Interviewer: The starting design is an antibody Fv against a cupin type-2 domain-containing protein from unclassified Nitrospirota.

Target: MISFRDDRPNVHLVYDAPGIRAALFCLKAGQVVEPHVAPMNVLMTVVRGHGWILMGEDGELPVEAGSLVACRPDEPHGMRAPKDTDLVVLAVISAAPHPAH

Starting design: VH: DVQLQESGPSLVKPSQTLSLTCSVTGDSITRRRWSWIRKFPGNRLEYMGFVFRREDPGYNPSLKSRISITRDTSKNQYYLDLNSVTTEDTATYYCANRNLDYWGQGTLVTVSA VL: DIVLTQSPATLSVTPGNSVSLSCRASQSLSRNLHWYQQKSHESPRLLIKYTNRLASGIPSRFSGSGSGTDFTLSINSVETEDFGMYFCQQTGSSPRTFGGGTKLEIK

A model of the two together, with the target as the first chain:
Amino acid sequence: MISFRDDRPNVHLVYDAPGIRAALFCLKAGQVVEPHVAPMNVLMTVVRGHGWILMGEDGELPVEAGSLVACRPDEPHGMRAPKDTDLVVLAVISAAPHPAH
Amino acid sequence: DVQLQESGPSLVKPSQTLSLTCSVTGDSITRRRWSWIRKFPGNRLEYMGFVFRREDPGYNPSLKSRISITRDTSKNQYYLDLNSVTTEDTATYYCANRNLDYWGQGTLVTVSA
Amino acid sequence: DIVLTQSPATLSVTPGNSVSLSCRASQSLSRNLHWYQQKSHESPRLLIKYTNRLASGIPSRFSGSGSGTDFTLSINSVETEDFGMYFCQQTGSSPRTFGGGTKLEIK
Repeated sequence: MISFRDDRPNVHLVYDAPGIRAALFCLKAGQVVEPHVAPMNVLMTVVRGHGWILMGEDGELPVEAGSLVACRPDEPHGMRAPKDTDLVVLAVISAAPHPAH
Repeated sequence: DVQLQESGPSLVKPSQTLSLTCSVTGDSITRRRWSWIRKFPGNRLEYMGFVFRREDPGYNPSLKSRISITRDTSKNQYYLDLNSVTTEDTATYYCANRNLDYWGQGTLVTVSA
Repeated sequence: DIVLTQSPATLSVTPGNSVSLSCRASQSLSRNLHWYQQKSHESPRLLIKYTNRLASGIPSRFSGSGSGTDFTLSINSVETEDFGMYFCQQTGSSPRTFGGGTKLEIK
């Protein structure tokens, strides 16, 4: 279940149900998930290692295993593994459907 | 009120190292992530890399370990070193914050024998 | 790398008219696409963040729309100061990449 890629962060769904999704983000040392926005609330918890959650435009919040960080839909978020260790983050996502128009 | 200014040589010979300085005023360089971008002849832009607030840089893989981005907090400056340049590295070089909402004026660097 | 294809390459417009500039991505970006303006002899200027968020100090005649792979920058009632180059840029995948640009010029 935890697995890494050499060329980019390895990201895969571990749970997918109505209203809730969970994805595992596996970053080898030095890898980055660039800050981006998503349309849903996201809870990120560190499963293994330490590093930073990237919040907003310039935020770099240090985190370690057991840390929990929440992001609102309009908040840019990302994550960074340090050069010397891997980082594994579980992202729990409110996968509620987008409102139909 | 954040201002960035590039400085360095305008002419570099092939195989040498291109070295540029970005001087930042109006904010501490420790409060943001800082980037280098270049614009080639023909209007092609390339995001070269950046430095995190705390330590490590992130680089565009296309630069194949030729690039180094460092900073000096005591001078409020950050730097670009690009090794083993060729004429294909001729471009206007910009410093900017990571979010690309503050840019320097740009400096043309020509790589020519 | 994600390729951003901007069209048209050149767009001629009479001031006062409205225009739309296209940016198409080789992969879905969700809303992680941004727009920049660069006038002659100036640095790029951020116009739009995250598809449709107007940057600070940018006139409301600029707007952005789209999602996924297809994005549009719209300029309502073009002013003479708006002529120049326009670039899209993505942050949905590393490395960050730019489109090839659209030149907006006077007709």

How does it sit?

Designer: It brings arginines to an acidic surface. I label binder residues HC or LC, for heavy or light chain, leave target residues unprefixed, and number each chain sequentially. HC Arg32 pairs with Asp58, HC Arg33 with Glu60, and both HC Arg98 and LC Arg96 with Glu34. LC Tyr50 rests against Val37 and Pro76. All structures here are predicted, and the binding outcomes are computed from them rather than measured.

Interviewer: What does HC D56Q with LC R31F/N32Y do?

Designer: It is predicted to weaken binding greatly. Glutamine cannot keep HC Asp56's salt bridge to Arg80, and rings replace LC Arg31, near Val37, and LC Asn32, which hydrogen-bonds to Val37's backbone. The variant has no reliable pose, so its contacts are unknown.

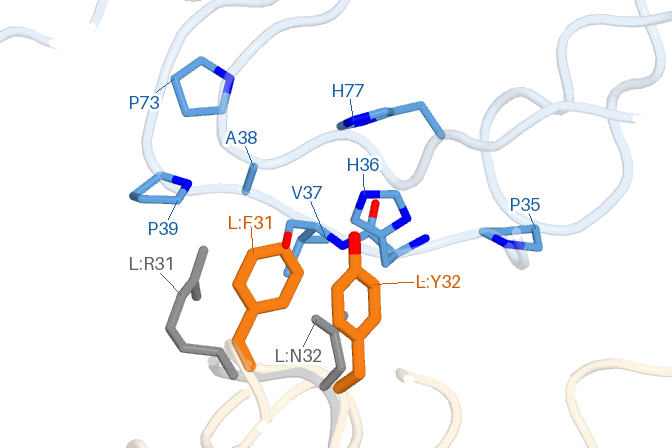
LC R31F/N32Y overlaid on the parent's pose near His36 and Val37, with old side chains gray, new ones orange and target residues blue. Dashes in these pictures mark polar contacts in a single prediction; only those that persist from model to model count as bonds in the text.

Interviewer: And LC R53F alone?

Designer: The calculation disfavors it. LC Arg53 lies against Asp74 and hydrogen-bonds to its backbone. A rigid ring may fit this loop poorly, though its placement is uncertain.

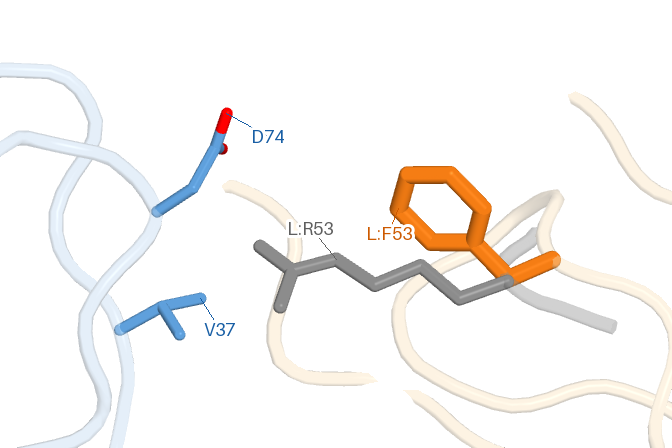
LC R53F beside Val37 and Asp74.

Interviewer: What about HC R53V with LC G92Y/R96L?

Designer: That is inferior by the score. It removes HC Arg53's hydrogen bond to the Asp58 backbone and LC Arg96's salt bridge to Glu34, while LC Gly92 has no stable contact to lose. Less positive charge may suit these acids poorly, but no dependable pose confirms it.

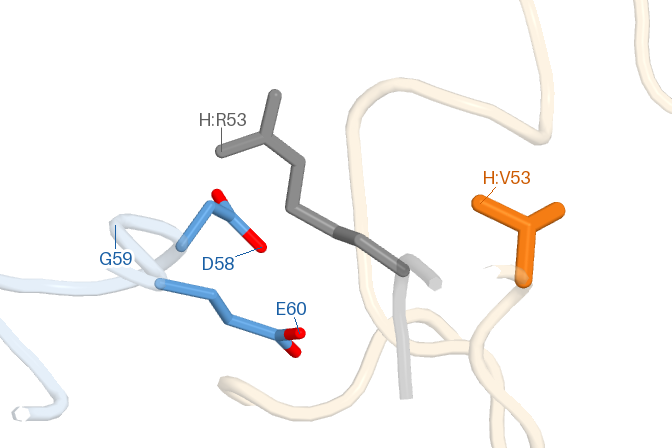
HC R53V overlaid on the parent's pose near Asp58 and Glu60.

Interviewer: How does HC R31H/P57I with LC Y50W fare?

Designer: It is predicted to be harmful. In the parent, the HC positions only graze Asp58 and Lys83. Tryptophan might crowd Val37 and Pro76, where LC Tyr50 sits, but the pose is unresolved.

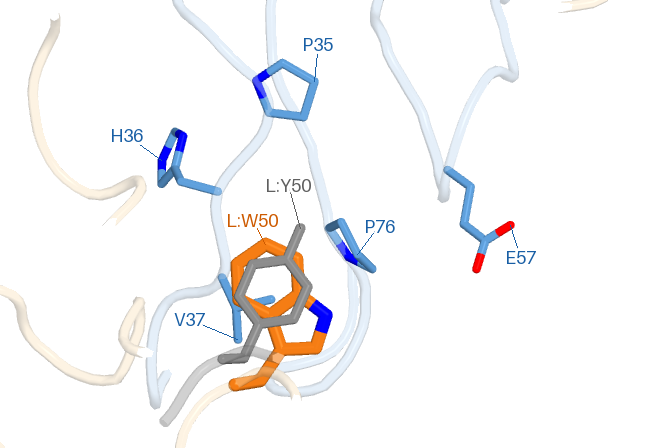
LC Y50W near Val37 and Pro76.

Interviewer: And HC F50L/F52M with LC N32R?

Designer: The variant is strongly disfavored and cannot be placed reliably. HC Phe50 only brushes Glu34, but HC Phe52 nestles against Val32, Leu54, Glu60 and Arg80. Losing that ring could matter, as could replacing LC Asn32 at the Val37 backbone.

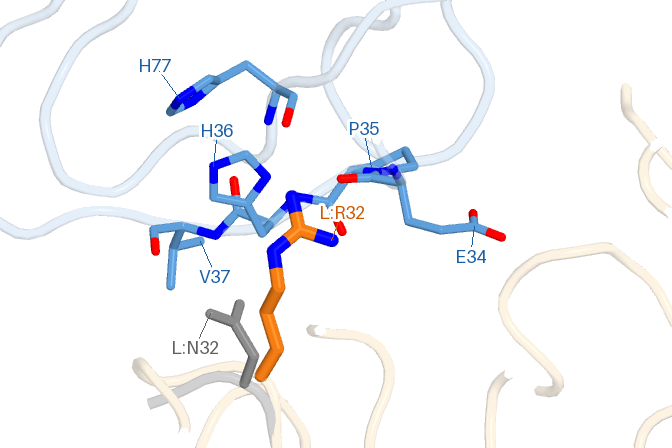
LC N32R overlaid on the parent's pose near His36 and Val37.

Interviewer: What comes of HC F52Y/R54D with LC P95L?

Designer: The modelled interface improves, and this becomes the parent. HC Tyr52 keeps a ring against Glu60 and Arg80. HC Asp54 forms a salt bridge with Arg80, whereas the arginine leaned on Trp52. That charge match plausibly helps, though no edit is isolated. Neither residue at LC 95 makes steady target contact.

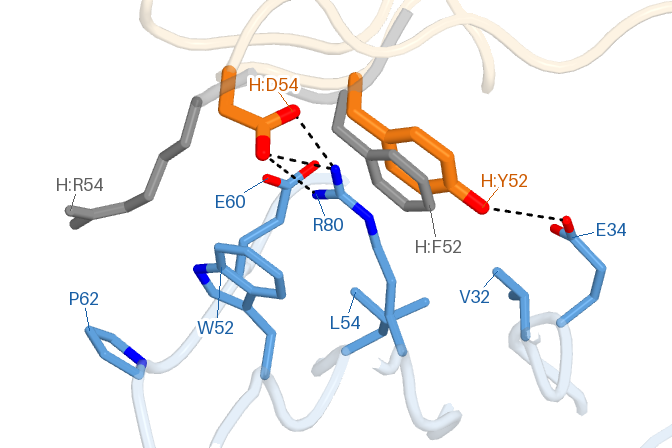
HC F52Y/R54D among Trp52, Glu60 and Arg80.

Interviewer: Then HC Y52V with LC Y50F/R53A?

Designer: It is far inferior by the score, with no trustworthy pose. The edits strip away the ring against Glu60 and Arg80, the LC Tyr50 hydroxyl that now bonds to Glu57, and LC Arg53's salt bridge to Asp74.

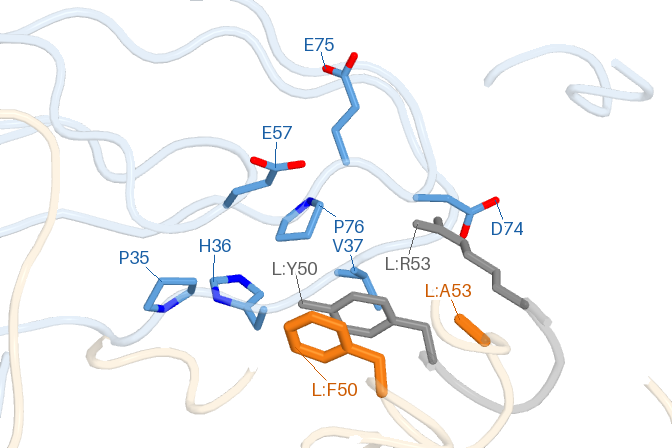
LC Y50F/R53A near Glu57, Asp74 and Pro76.

Interviewer: What of HC R32K/R33Y/D56W?

Designer: Predicted binding weakens sharply. The parent's residues form salt bridges with Asp58, Glu60, Arg80 and Lys83. Swapping two charges for bulky rings probably disrupts that network, although the new arrangement is unclear.

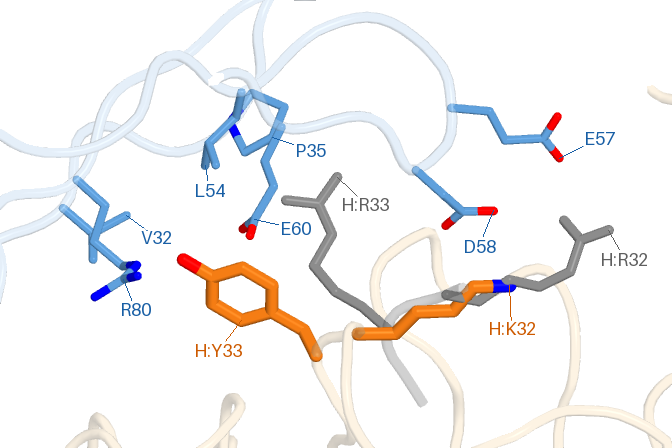
HC R32K/R33Y near Asp58 and Glu60.

Interviewer: And HC R53D/D56E/P57V?

Designer: The calculation heavily disfavors it. Aspartate at HC 53 may repel the arginine's partners, Asp58 and Glu60. The other edits lengthen the acid serving Arg80 and Lys83 and remove its neighboring proline. Without a settled pose, I cannot separate these effects.

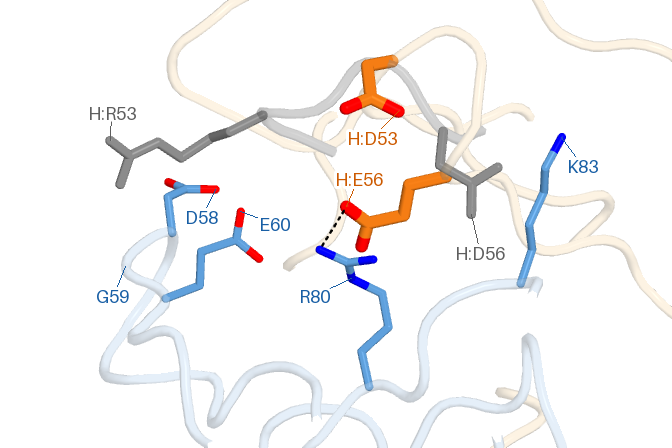
HC R53D/D56E with Asp58, Glu60, Arg80 and Lys83.

Interviewer: What does HC R33V do by itself?

Designer: It is predicted to strengthen binding and is carried forward. Valine stays against Asp58 and Glu60 but gives up the Glu60 salt bridge and a hydrogen bond to Glu57's backbone. HC Asn97 gains a bond to Asp58, HC Asp54 meets Trp52, and HC Arg53 switches from Asp58's backbone to Glu60's, while HC Arg98 loses its Glu34 bridge. A compact side chain may let its neighbors settle better, even at the cost of charge pairs.

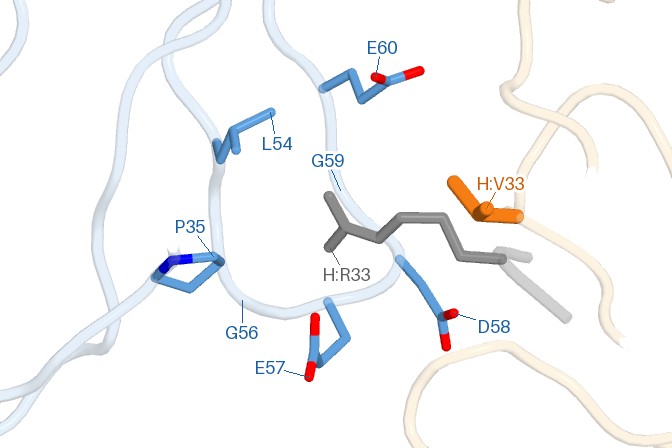
HC R33V beside Glu57, Asp58 and Glu60.

Interviewer: How about LC R53M/S93E?

Designer: This variant is superior by the score and becomes the parent. Methionine lies against Asp74 in place of arginine's hydrogen bond to the backbone, so a flexible chain may suffice there. LC 93 only skims Glu34 before and after, and HC Arg98 regains its Glu34 bridge. Either edit could be responsible.

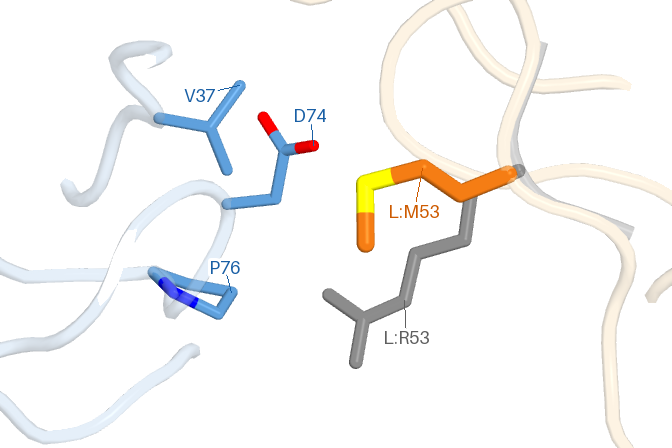
LC R53M near Val37, Asp74 and Pro76.

Interviewer: And HC V33R/R53P/N99S?

Designer: The modelled interface deteriorates. The restored arginine touches Asp58 without bridging to Glu60. Proline, lacking a backbone NH and a polar side chain, loses HC Arg53's hydrogen bonds to Glu60, and HC Asp56 loses its Arg80 bridge. New links from HC Ser99 to Asp58 and LC Lys49 to Glu57 apparently cannot compensate.

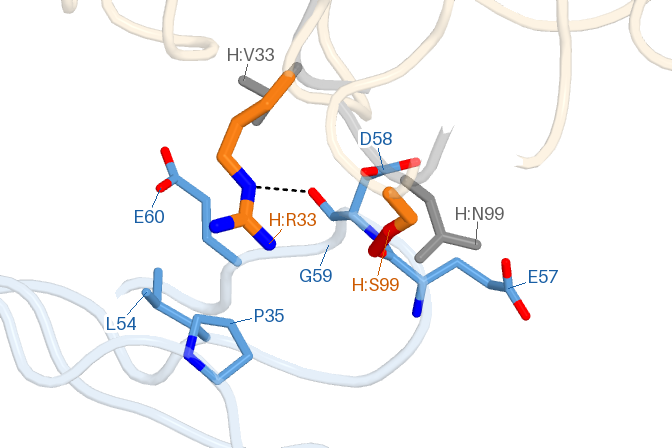
HC V33R/N99S near Glu57, Asp58 and Glu60.

Interviewer: What happens with HC D54N and LC Y50I?

Designer: Together they are predicted to be harmful. Neutral asparagine forfeits the Arg80 salt bridge and hardly reaches Trp52, while isoleucine keeps Val37 but loses Pro76. HC Asp56's bridge to Lys83 also goes. Both charge and coverage may count.

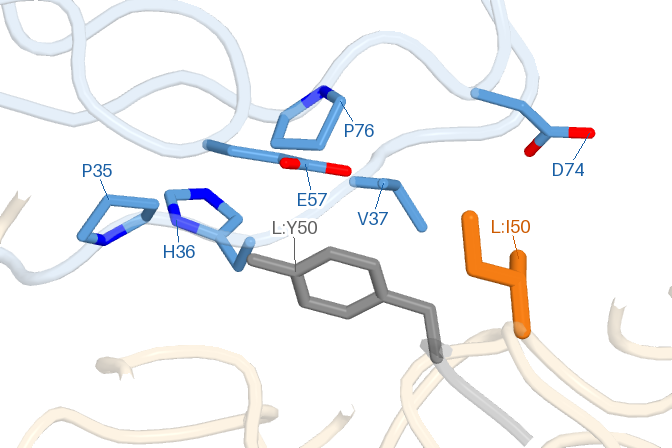
LC Y50I beside Val37 and Pro76.

Interviewer: And HC R98H with LC R96K?

Designer: The modelled interface deteriorates badly. Both arginines bridge to Glu34 and contact Glu57, whereas histidine merely grazes Asp58, and lysine Glu34. Since lysine keeps the charge, arginine's reach and broad hydrogen-bonding tip may be what matters.

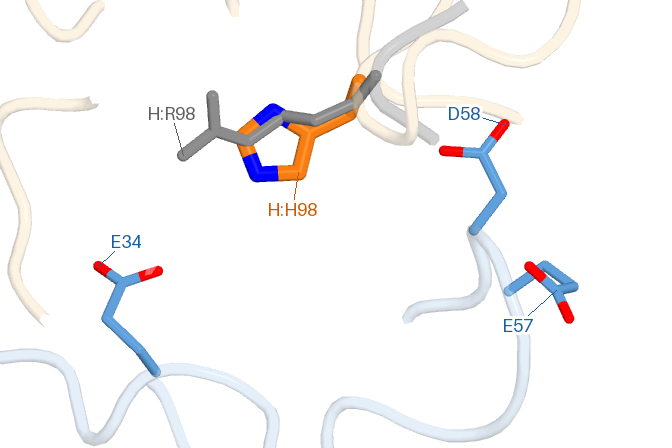
HC R98H with Glu34, Glu57 and Asp58.

Interviewer: How does HC Y52R/N97Y compare?

Designer: It is inferior by the score. HC Arg52 gains a Glu60 salt bridge but puts positive charge beside Arg80, a conflict the neutral ring avoids. HC Tyr97 loses asparagine's bond to Asp58, and HC Val33 comes away from Asp58 and Glu60.

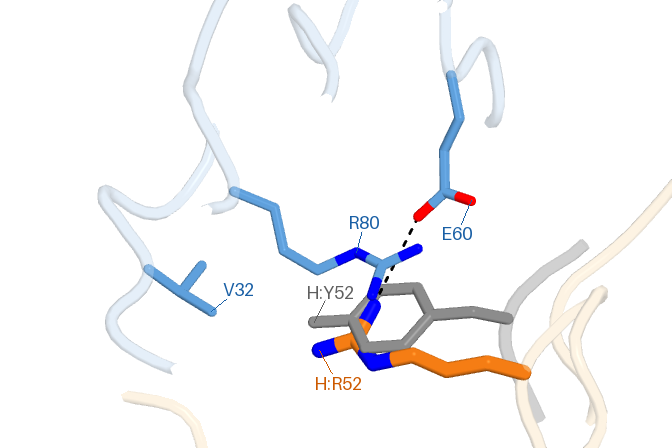
HC Y52R near Val32, Glu60 and Arg80.

Interviewer: What about HC D54Q with LC T91I/E93L?

Designer: Binding is predicted to be much weaker. Glutamine retains Trp52 but loses the Arg80 bridge. Both LC positions, previously peripheral, now meet His36, but the pose shifts, costing HC Val33 its contacts and HC Asp56 its Lys83 bridge.

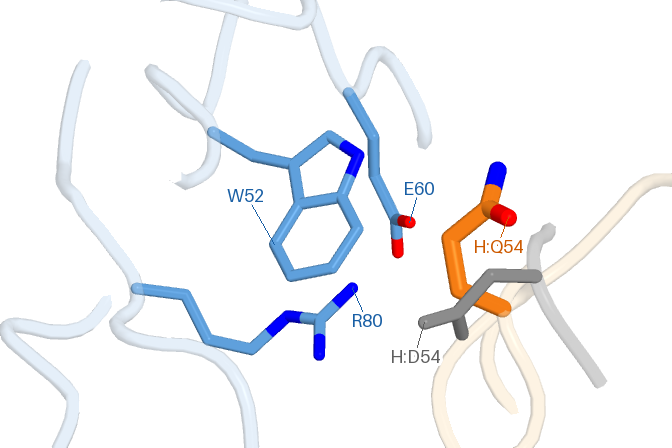
HC D54Q near Trp52, Glu60 and Arg80.

Interviewer: And HC Y52F/D54P with LC Y50K?

Designer: It is strongly disfavored by the calculation, and its pose is uncertain. HC 52 stays aromatic, so likelier causes are losing the acid facing Arg80 or putting lysine against nonpolar Val37 and Pro76.

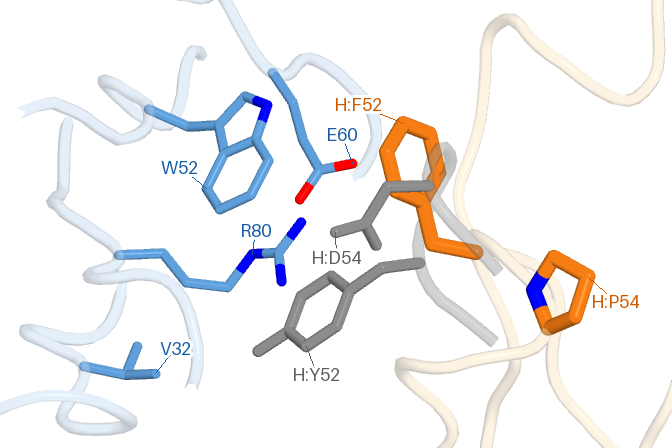
HC Y52F/D54P overlaid on the parent's pose near Trp52 and Arg80.

Interviewer: What does HC R53L with LC M53R give?

Designer: It is predicted to weaken binding. Leucine touches Glu60 without HC Arg53's hydrogen bonds, and HC Asp56 loses its Arg80 bridge. These losses seem to outweigh LC Arg53's salt bridge and hydrogen bond with Asp74.

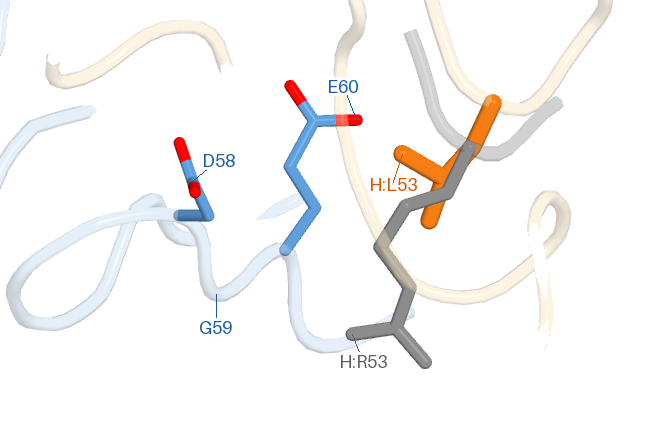
HC R53L beside Asp58, Gly59 and Glu60.

Interviewer: Which design is best overall?

Designer: The one carrying HC R33V/F52Y/R54D and LC R53M/S93E/P95L. It is far superior to the start by the score, with a confidently predicted interface.

Final design: VH: DVQLQESGPSLVKPSQTLSLTCSVTGDSITRRVWSWIRKFPGNRLEYMGFVYRDEDPGYNPSLKSRISITRDTSKNQYYLDLNSVTTEDTATYYCANRNLDYWGQGTLVTVSA VL: DIVLTQSPATLSVTPGNSVSLSCRASQSLSRNLHWYQQKSHESPRLLIKYTNMLASGIPSRFSGSGSGTDFTLSINSVETEDFGMYFCQQTGESLRTFGGGTKLEIK

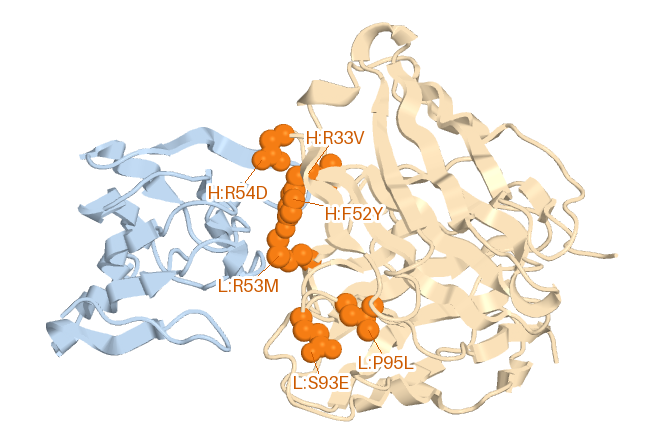
The final complex, with the target pale blue, the binder pale orange and changed side chains as orange spheres.

Interviewer: What does this target want from a binder?

Designer: The predictions favor charges matched locally: arginines at HC 32, HC 53, HC 98 and LC 96 for Glu34, Glu57, Asp58 and Glu60, and aspartates at HC 54 and HC 56 for Arg80 and Lys83. They favor compact HC Val33 and hydrogen-bonding HC Asn97 beside Asp58, flexible LC Met53 against Asp74, and tyrosines at HC 52, between Glu60 and Arg80, and LC 50, over Val37 and Pro76. Most of these preferences come from combined edits and remain tentative. They argue against shortening those arginines, neutralizing the aspartates, placing positive charge beside Arg80, or putting a rigid ring at LC 53.